The starting design is a 112-residue nanobody directed at a MarR family transcriptional regulator from Bradyrhizobium. It sits across several helices and the adjoining loops, using all three CDRs and part of its framework. Every structure and binding effect described here is computed, and none has been measured.

Target sequence: MRAEHRLIFLLTVAYRRLQRAVEQETAAHDLTSAQAGVLFFLGRNDGALIGDVSQAVDIVPSAMSGLADRMERAGLVKRRRDGEDGRSQRLHLTAAGQELGKRAATRTRAINNRLMDGFSEAEIDVVSRWLTSLQEKFPKDKDG

Starting nanobody sequence: EVQLVESGGGLVQAGGSLRLSCVASGIILSIKIMAWYRQPPGNERDWVATIHRDLIVYADSVKGRFTVSRDNAKNTLYLQMNSLEPEDTATYYCWDFRNDIWGQGTLVTVSS

This is the structural model for those sequences.
């Protein structure tokens, strides 16, 4: 099997296994991965522009609008107009959103600890750089 | 199939109390993000409260007067409403966050 073919298989298997573990954690919080991602991002960037949140969680703007509506209806976030003209919107965490985000982050931290177990910081830094670089090598495309 | 059935609404005088129930089937309430909403006549639905496990958060307009609780054995969510005011007149709904499912609602009318 050629080397690039092995990397594709390794990534595919790793993704499927990790996705199952993450879904078990999001079911425990009654959140999707995207919803948890919004809470995590706002936990470090409260009041971010809704477009910046969309980009950070890697979803298209049209899907972000519906996701924000759902989370606002649950009392987890609030939309605020940016300036008086209301042309931009920012998302803020509520007290409920902050607490739920903390609970979800604790479980996500446990998964991350398992991922890093057995490897040095230097080794994890290399893996992190490589995985991040894949976003530039394979940019998002509407047609896939 | 997930179903939510609200009950306990009715006519009450200002200053009175009511307890609403939301009986769920097809889901286990103890692990779900659930909310109470209300829709005053001719107005949009307003958020009242959200519950997940032991986390409960209220809208400012009802804080201190309304209490959410859950009976896991009966798979039932409650909204205890005290010190009711005419402005609390609305149809009250429970809502399943993950499935985006609403109950049919129960009408609360608070007379002056």
């Amino acid at each position: 099997m050629r080397a690039e073919h092995r990397l594709i298989f390794l990534l595919t298997v790793a993704y499927r296994r990790l996705q199952r573990a993450v879904e078990q954690e999001t079911a425990a919080h009654d959140l999707t991965s995207a919803q948890a991602g919004v809470l995590f991002f706002l936990g470090r960037n409260d009041g971010a522009l809704i477009g910046d949140v969309s980009q950070a969680v890697d979803i298209v703007p049209s899907a972000m609008s519906g996701l924000a509506d759902r989370m606002e209806r649950a009392g987890l976030v609030k939309r605020r107009r940016d300036g008086e003209d209301g042309r931009s919107q920012r998302l803020h965490l509520t007290a409920a959103g902050q607490e739920l985000g903390k609970r979800a982050a604790t479980r996500t931290r446990a998964i991350n600890n398992r991922l890093m177990d057995g490897f040095s910081e230097a080794e994890i830094d290399v893996v992190s750089r490589w995985l991040t670089s894949l976003q530039e090598k394979f940019p998002k495309d509407k047609d896939g | 199939e997930v179903q939510l059935v609200e009950s306990g609404g009715g006519l009450v005088q200002a200053g009175g109390s009511l307890r609403l129930s939301c009986v769920a089937s097809g889901i286990i309430l103890s692990i779900k993000i659930m909310a109470w909403y209300r829709q005053p006549p001719g107005n949009e639905r307003d958020w009242v409260a959200t519950i997940h496990r032991d986390l409960i958060v209220y809208a400012d307009s009802v804080k201190g007067r309304f209490t959410v609780s859950r009976d896991n054995a009966k798979n039932t969510l409650y909204l205890q409403m005290n010190s009711l005011e005419p402005e609390d007149t609305a149809t009250y709904y429970c809502w399943d966050f993950r499935n985006d499912i609403w109950g049919q609602g129960t009408l609360v009318t608070v007379s002056s």

Numbering runs sequentially along each chain and follows no antibody scheme. In CDR1, Lys32 and Ile33 meet the target's Asp30. CDR2 lies along the target's His29, Ala96, Glu99 and Leu100, and its Asp54 pairs with the target's Arg103. In CDR3, Trp95, Phe97 and Asp100 gather around the target's Arg70, while framework residues Tyr37 and Trp47 rest on the target's Arg73 and Gly75. Each mutant is built from, and compared with, the best design so far, called the working design.

The first mutant combines isoleucine 31 to glutamine, isoleucine 33 to glycine and arginine 98 to lysine, and the predicted effect on binding is detrimental. Ile31 only grazes the target, but Ile33 packs against the target's Asp30 and Leu31, and Arg98 against its Asp30 and Thr32. Glycine removes a side chain and may loosen CDR1, although the mutant has no reliable pose and no single mutation can be blamed.

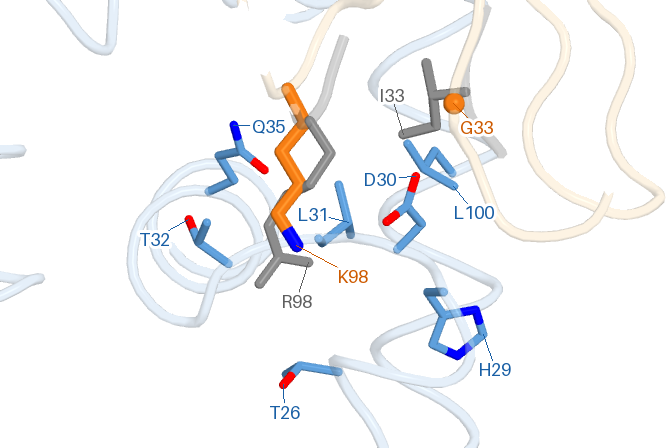
Arginine 98 to lysine and isoleucine 33 to glycine near the target's Asp30, Leu31 and Thr32, with old side chains gray, new ones orange and target residues blue. Here and below, any dashes link polar atoms that lie close in one sampled model; a bond that most other predictions lack is treated as absent in the text.

Tryptophan 95 to tyrosine, phenylalanine 97 to isoleucine and aspartate 100 to tryptophan are together predicted to reduce affinity. The two original rings cover the target's surface around Arg70 and Ala74, and the aspartate forms salt bridges with its Arg70 and Arg73. The mutant cannot be placed with confidence, plausibly because packing and charge pairing change at once.

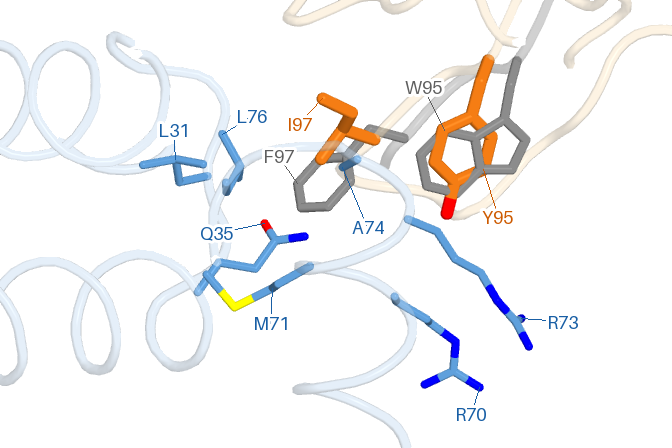
Phenylalanine 97 to isoleucine and tryptophan 95 to tyrosine beside the target's Arg70, Met71, Arg73 and Ala74.

With leucine 55 to methionine, the binder is expected to hold the target about as firmly. This CDR2 leucine packs on the target's Glu99, and the more flexible methionine reaches Ala96 as well. Either nonpolar chain seems to serve, and leucine stays.

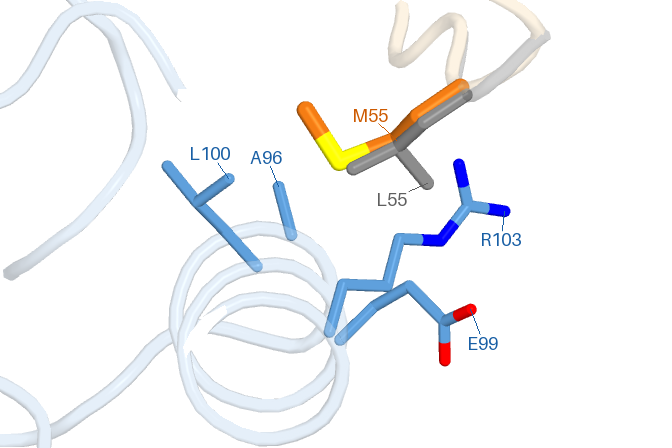
Leucine 55 to methionine beside the target's Ala96, Glu99 and Leu100.

The computed effect of lysine 32 to phenylalanine is detrimental. The lysine lies against the target's Asp30 and forms a salt bridge with it. An uncharged ring cannot replace that pairing, which probably explains why no dependable pose emerges.

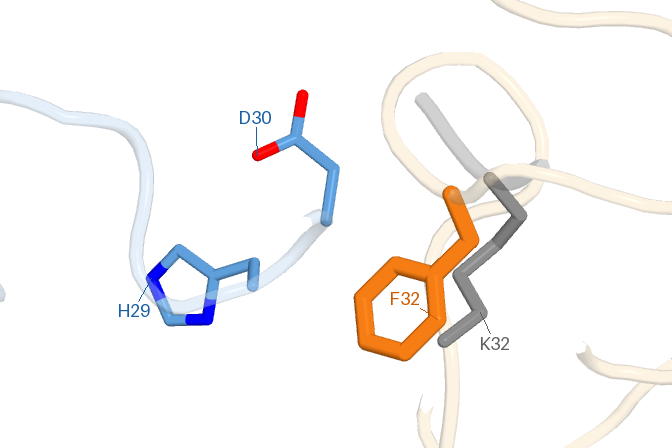
Lysine 32 to phenylalanine near the target's His29 and Asp30.

Histidine 52 to tyrosine, in CDR2, is classed as roughly neutral for predicted affinity. Both rings pack on the target's His29 and Leu100, and tyrosine adds a hydrogen bond to His29. The extra bond brings no clear benefit, so histidine is retained.

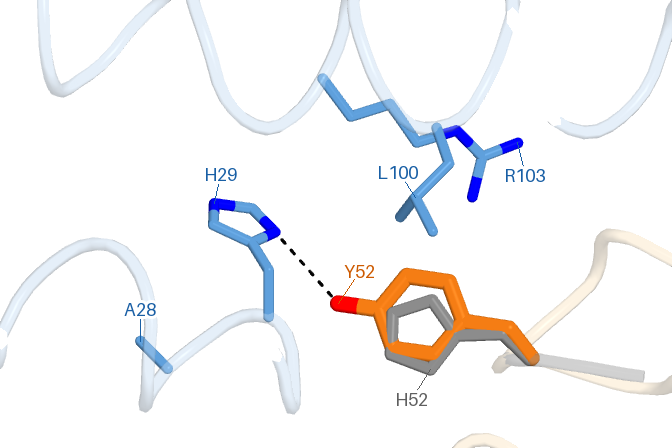
Histidine 52 to tyrosine beside the target's His29 and Leu100.

With phenylalanine 97 to isoleucine alone, the modelled binder holds the target less firmly and has no trustworthy pose. The phenylalanine spans the target's Gln35, Arg70, Met71 and Ala74, and its backbone hydrogen-bonds to Arg70. Isoleucine is also hydrophobic, so the loss suggests that the reach and flat shape of the ring matter. This mutation is costly even without its earlier partners.

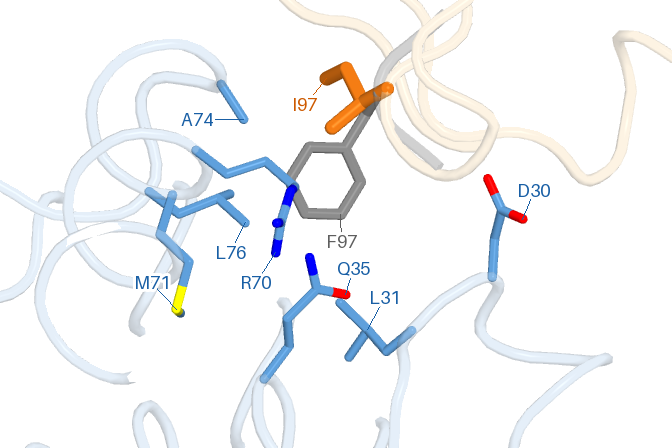
Phenylalanine 97 to isoleucine among the target's Gln35, Arg70, Met71 and Ala74.

The predicted effect of isoleucine 31 to asparagine is favorable. The isoleucine merely brushes the target's Asp30, and asparagine touches Ala28 and Asp30 just as lightly. These contacts explain little, though a polar side chain may suit the edge of the interface better than a hydrophobic one. Asn31 enters the working design.

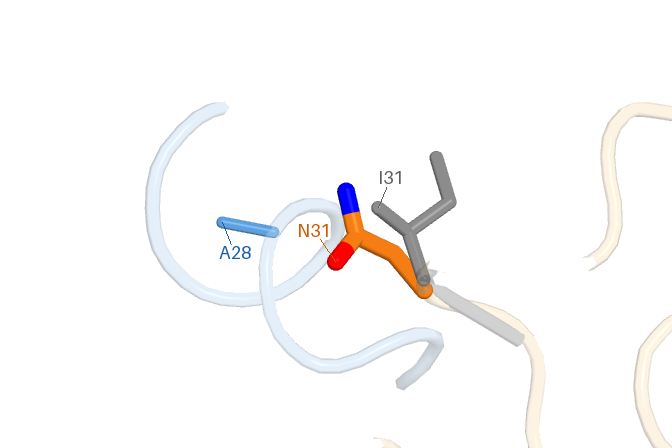
Isoleucine 31 to asparagine near the target's Ala28.

Valine 57 to alanine is computed to enhance affinity. Valine packs on the target's Ala96, whereas alanine hardly reaches it, and the binder's His52 now gains a hydrogen bond to the target's His29. The smaller side chain may let CDR2 settle more comfortably. Ala57 is carried forward.

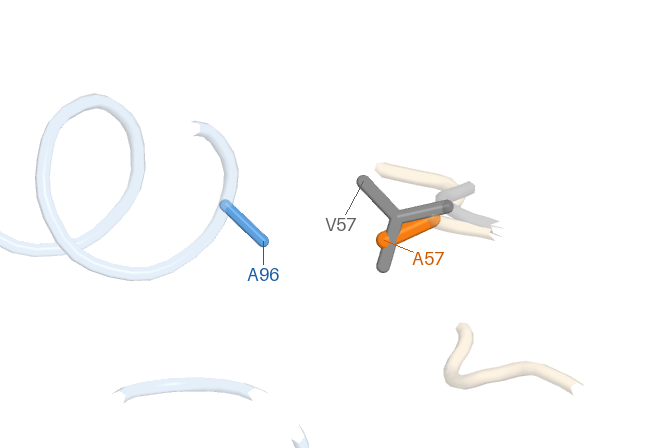
Valine 57 to alanine opposite the target's Ala96.

With isoleucine 56 to threonine, the predicted grip is essentially unchanged. Neither side chain at this CDR2 position makes lasting contact with the target, and isoleucine remains.

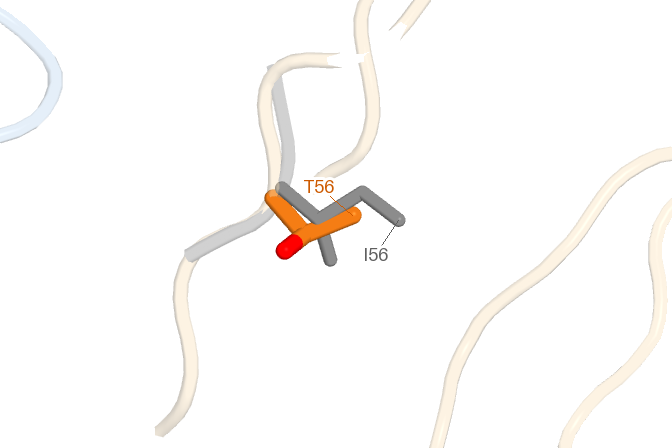
Isoleucine 56 to threonine, with no target residue near enough to be drawn.

The joint effect of serine 30 to glutamate, methionine 34 to isoleucine and arginine 53 to glutamine is predicted to be favorable. Neither CDR1 position contacts the target steadily, before or after. Arg53 hydrogen-bonds to the backbone of the target's Ala28, while glutamine only skims its Ala28, His29 and Arg103. Removing a positive charge near Arg103 might help, but the contacts do not establish a cause, and the credit cannot be divided. All three mutations join the working design.

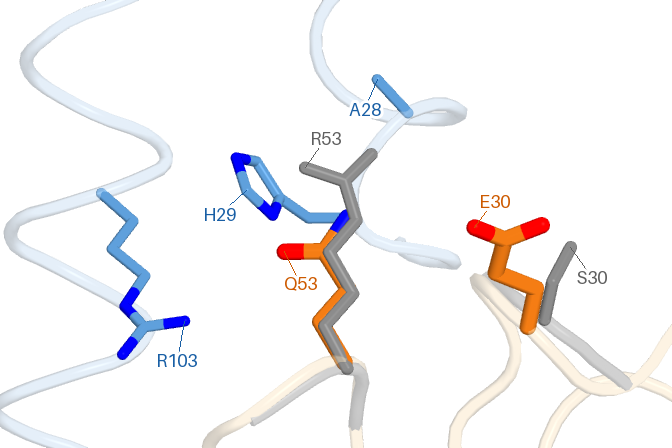
Arginine 53 to glutamine and serine 30 to glutamate, shown with the target's Ala28, His29 and Arg103.

Alanine 57 to isoleucine is expected to reduce affinity. Isoleucine restores packing on the target's Ala96, but the binder's Leu55 loses the contact it has by now made with the target's Leu100. Since alanine also outperforms valine, a branched side chain here appears to prop CDR2 away from its best fit.

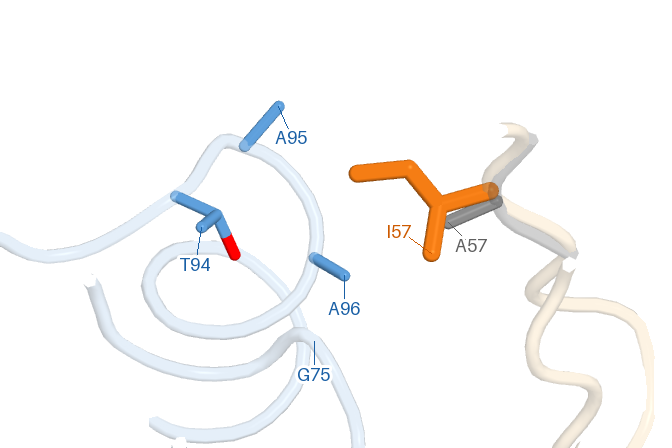
Alanine 57 to isoleucine near the target's Thr94, Ala95 and Ala96.

With lysine 32 to arginine, leucine 55 to phenylalanine and aspartate 100 to tyrosine, the binder is predicted to hold the target far less firmly, and its placement becomes uncertain. Arginine keeps the charge facing the target's Asp30, but phenylalanine adds bulk against its Glu99 and Leu100, and tyrosine cannot form the salt bridges to its Arg70 and Arg73. The lost charge is a likely contributor, though it is not tested alone.

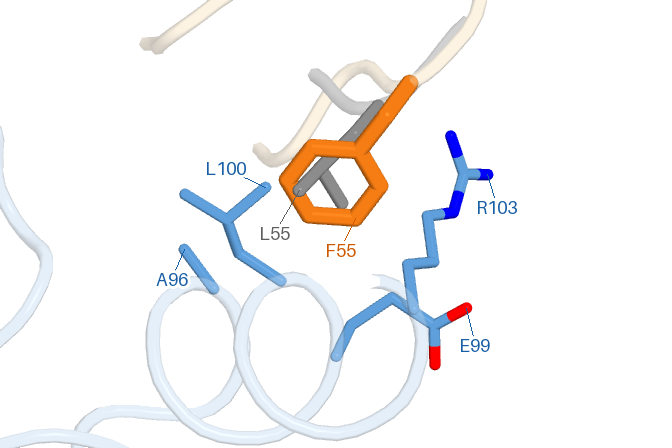
Leucine 55 to phenylalanine beside the target's Glu99, Leu100 and Arg103.

The modelled effect of asparagine 31 to serine is about neutral. Asparagine now grazes the target's Ala28, His29 and Asp30, and serine only Asp30. This fits a peripheral position that accepts either small polar residue, and Asn31 is kept.

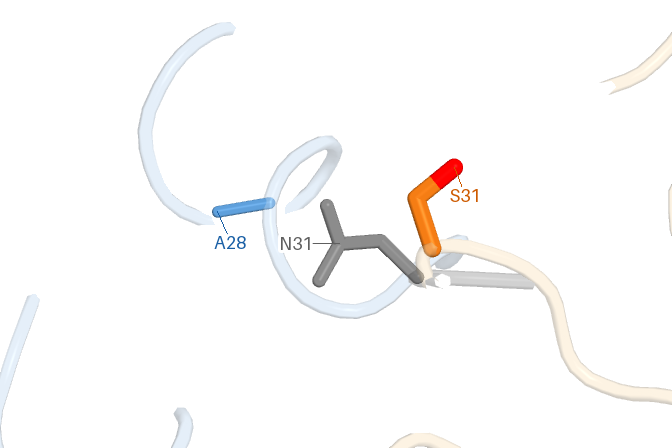
Asparagine 31 to serine near the target's Ala28.

Isoleucine 33 to leucine is predicted to reduce affinity sharply. Leucine keeps both the backbone hydrogen bond and the packing with the target's Asp30. Elsewhere, however, the binder's Lys32, Thr50 and Phe97 lose their packing on the target's Asp30, Ala74 and Leu31, respectively. Moving one branch of a side chain seems enough to unsettle all three CDRs.

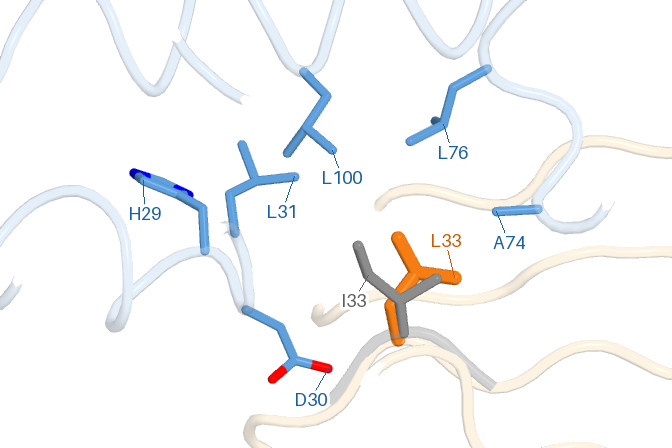
Isoleucine 33 to leucine among the target's Asp30, Leu31, Ala74 and Leu76.

With histidine 52 to aspartate, glutamine 53 to tryptophan and aspartate 54 to alanine, the computed hold is much weaker, and no convincing pose is found. The mutant gives up the ring that packs and hydrogen-bonds with the target's His29 and the carboxylate that pairs with its Arg103. It also puts a large ring where contact was light. Any of these could contribute.

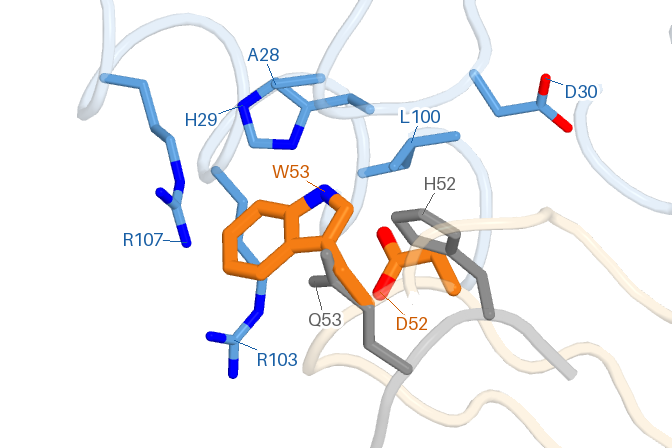
Glutamine 53 to tryptophan and histidine 52 to aspartate near the target's Ala28, His29 and Arg103.

The predicted effect of lysine 32 to threonine, isoleucine 33 to valine and aspartate 54 to glutamate is strongly detrimental, with the pose left unresolved. Threonine cannot form the salt bridge to the target's Asp30, valine shortens the side chain packed against it, and glutamate lengthens the partner of its Arg103. Positions 32 and 33 are each sensitive alone, so the result says little about glutamate.

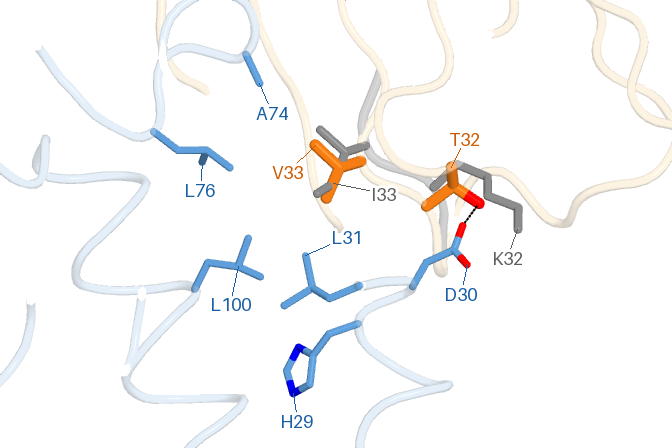
Isoleucine 33 to valine and lysine 32 to threonine near the target's His29, Asp30 and Leu31.

Isoleucine 33 to methionine, threonine 50 to tyrosine and arginine 98 to glutamate are together expected to reduce affinity greatly, again without a reliable pose. In the working design, Arg98 forms a salt bridge with the target's Asp30, which glutamate would instead repel. Tyrosine may crowd the spot where Thr50 packs on the target's Ala74 and hydrogen-bonds to its backbone, and methionine reshapes position 33. Their separate costs are unknown.

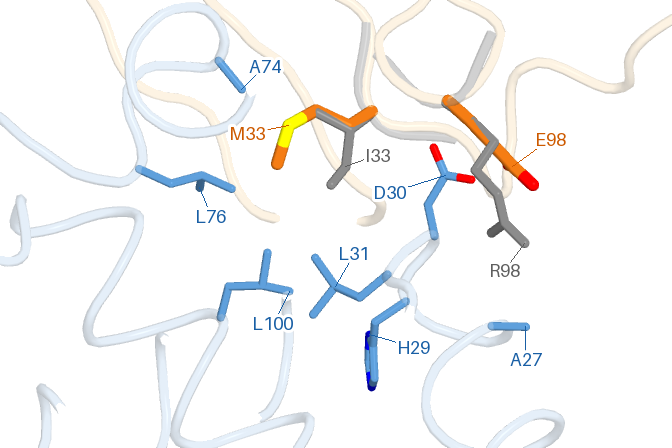
Isoleucine 33 to methionine and arginine 98 to glutamate near the target's Asp30 and Leu31, with the mutant superimposed on the working design's pose.

The best design overall carries serine 30 to glutamate, isoleucine 31 to asparagine, methionine 34 to isoleucine, arginine 53 to glutamine and valine 57 to alanine. It is predicted to bind far better than the starting design, and its interface is modelled with confidence.

Final nanobody sequence: EVQLVESGGGLVQAGGSLRLSCVASGIILENKIIAWYRQPPGNERDWVATIHQDLIAYADSVKGRFTVSRDNAKNTLYLQMNSLEPEDTATYYCWDFRNDIWGQGTLVTVSS

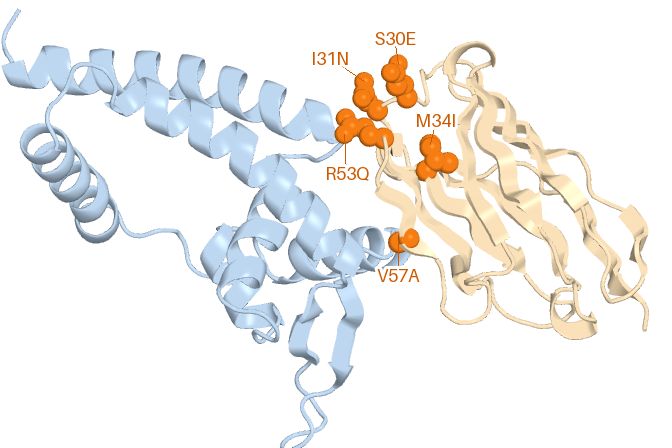
The final complex, with the target pale blue, the binder pale orange and side chains that differ from the start as orange spheres.

The predictions favor a binder that meets this target's charges and fits closely between them. The target's Asp30 calls for positive partners, Lys32 and Arg98, while its Arg70 and Arg73 pair with the binder's Asp100 and its Arg103 with Asp54. Shape appears critical at Ile33 and Phe97, where even hydrophobic substitutes fare worse. The binder's Tyr37, Trp47, Thr50, Trp95 and Trp102 complete the contacts around the target's Arg73, Ala74 and Gly75. Of all these binder positions, only 32, 33 and 97 are tested singly.

Elsewhere on the binder, the models accept histidine or tyrosine at 52 and leucine or methionine at 55, and they prefer a small polar residue at 31 and alanine at 57. They argue against removing the charge pairs, reshaping Ile33 or Phe97, and adding bulk opposite the target's Ala96.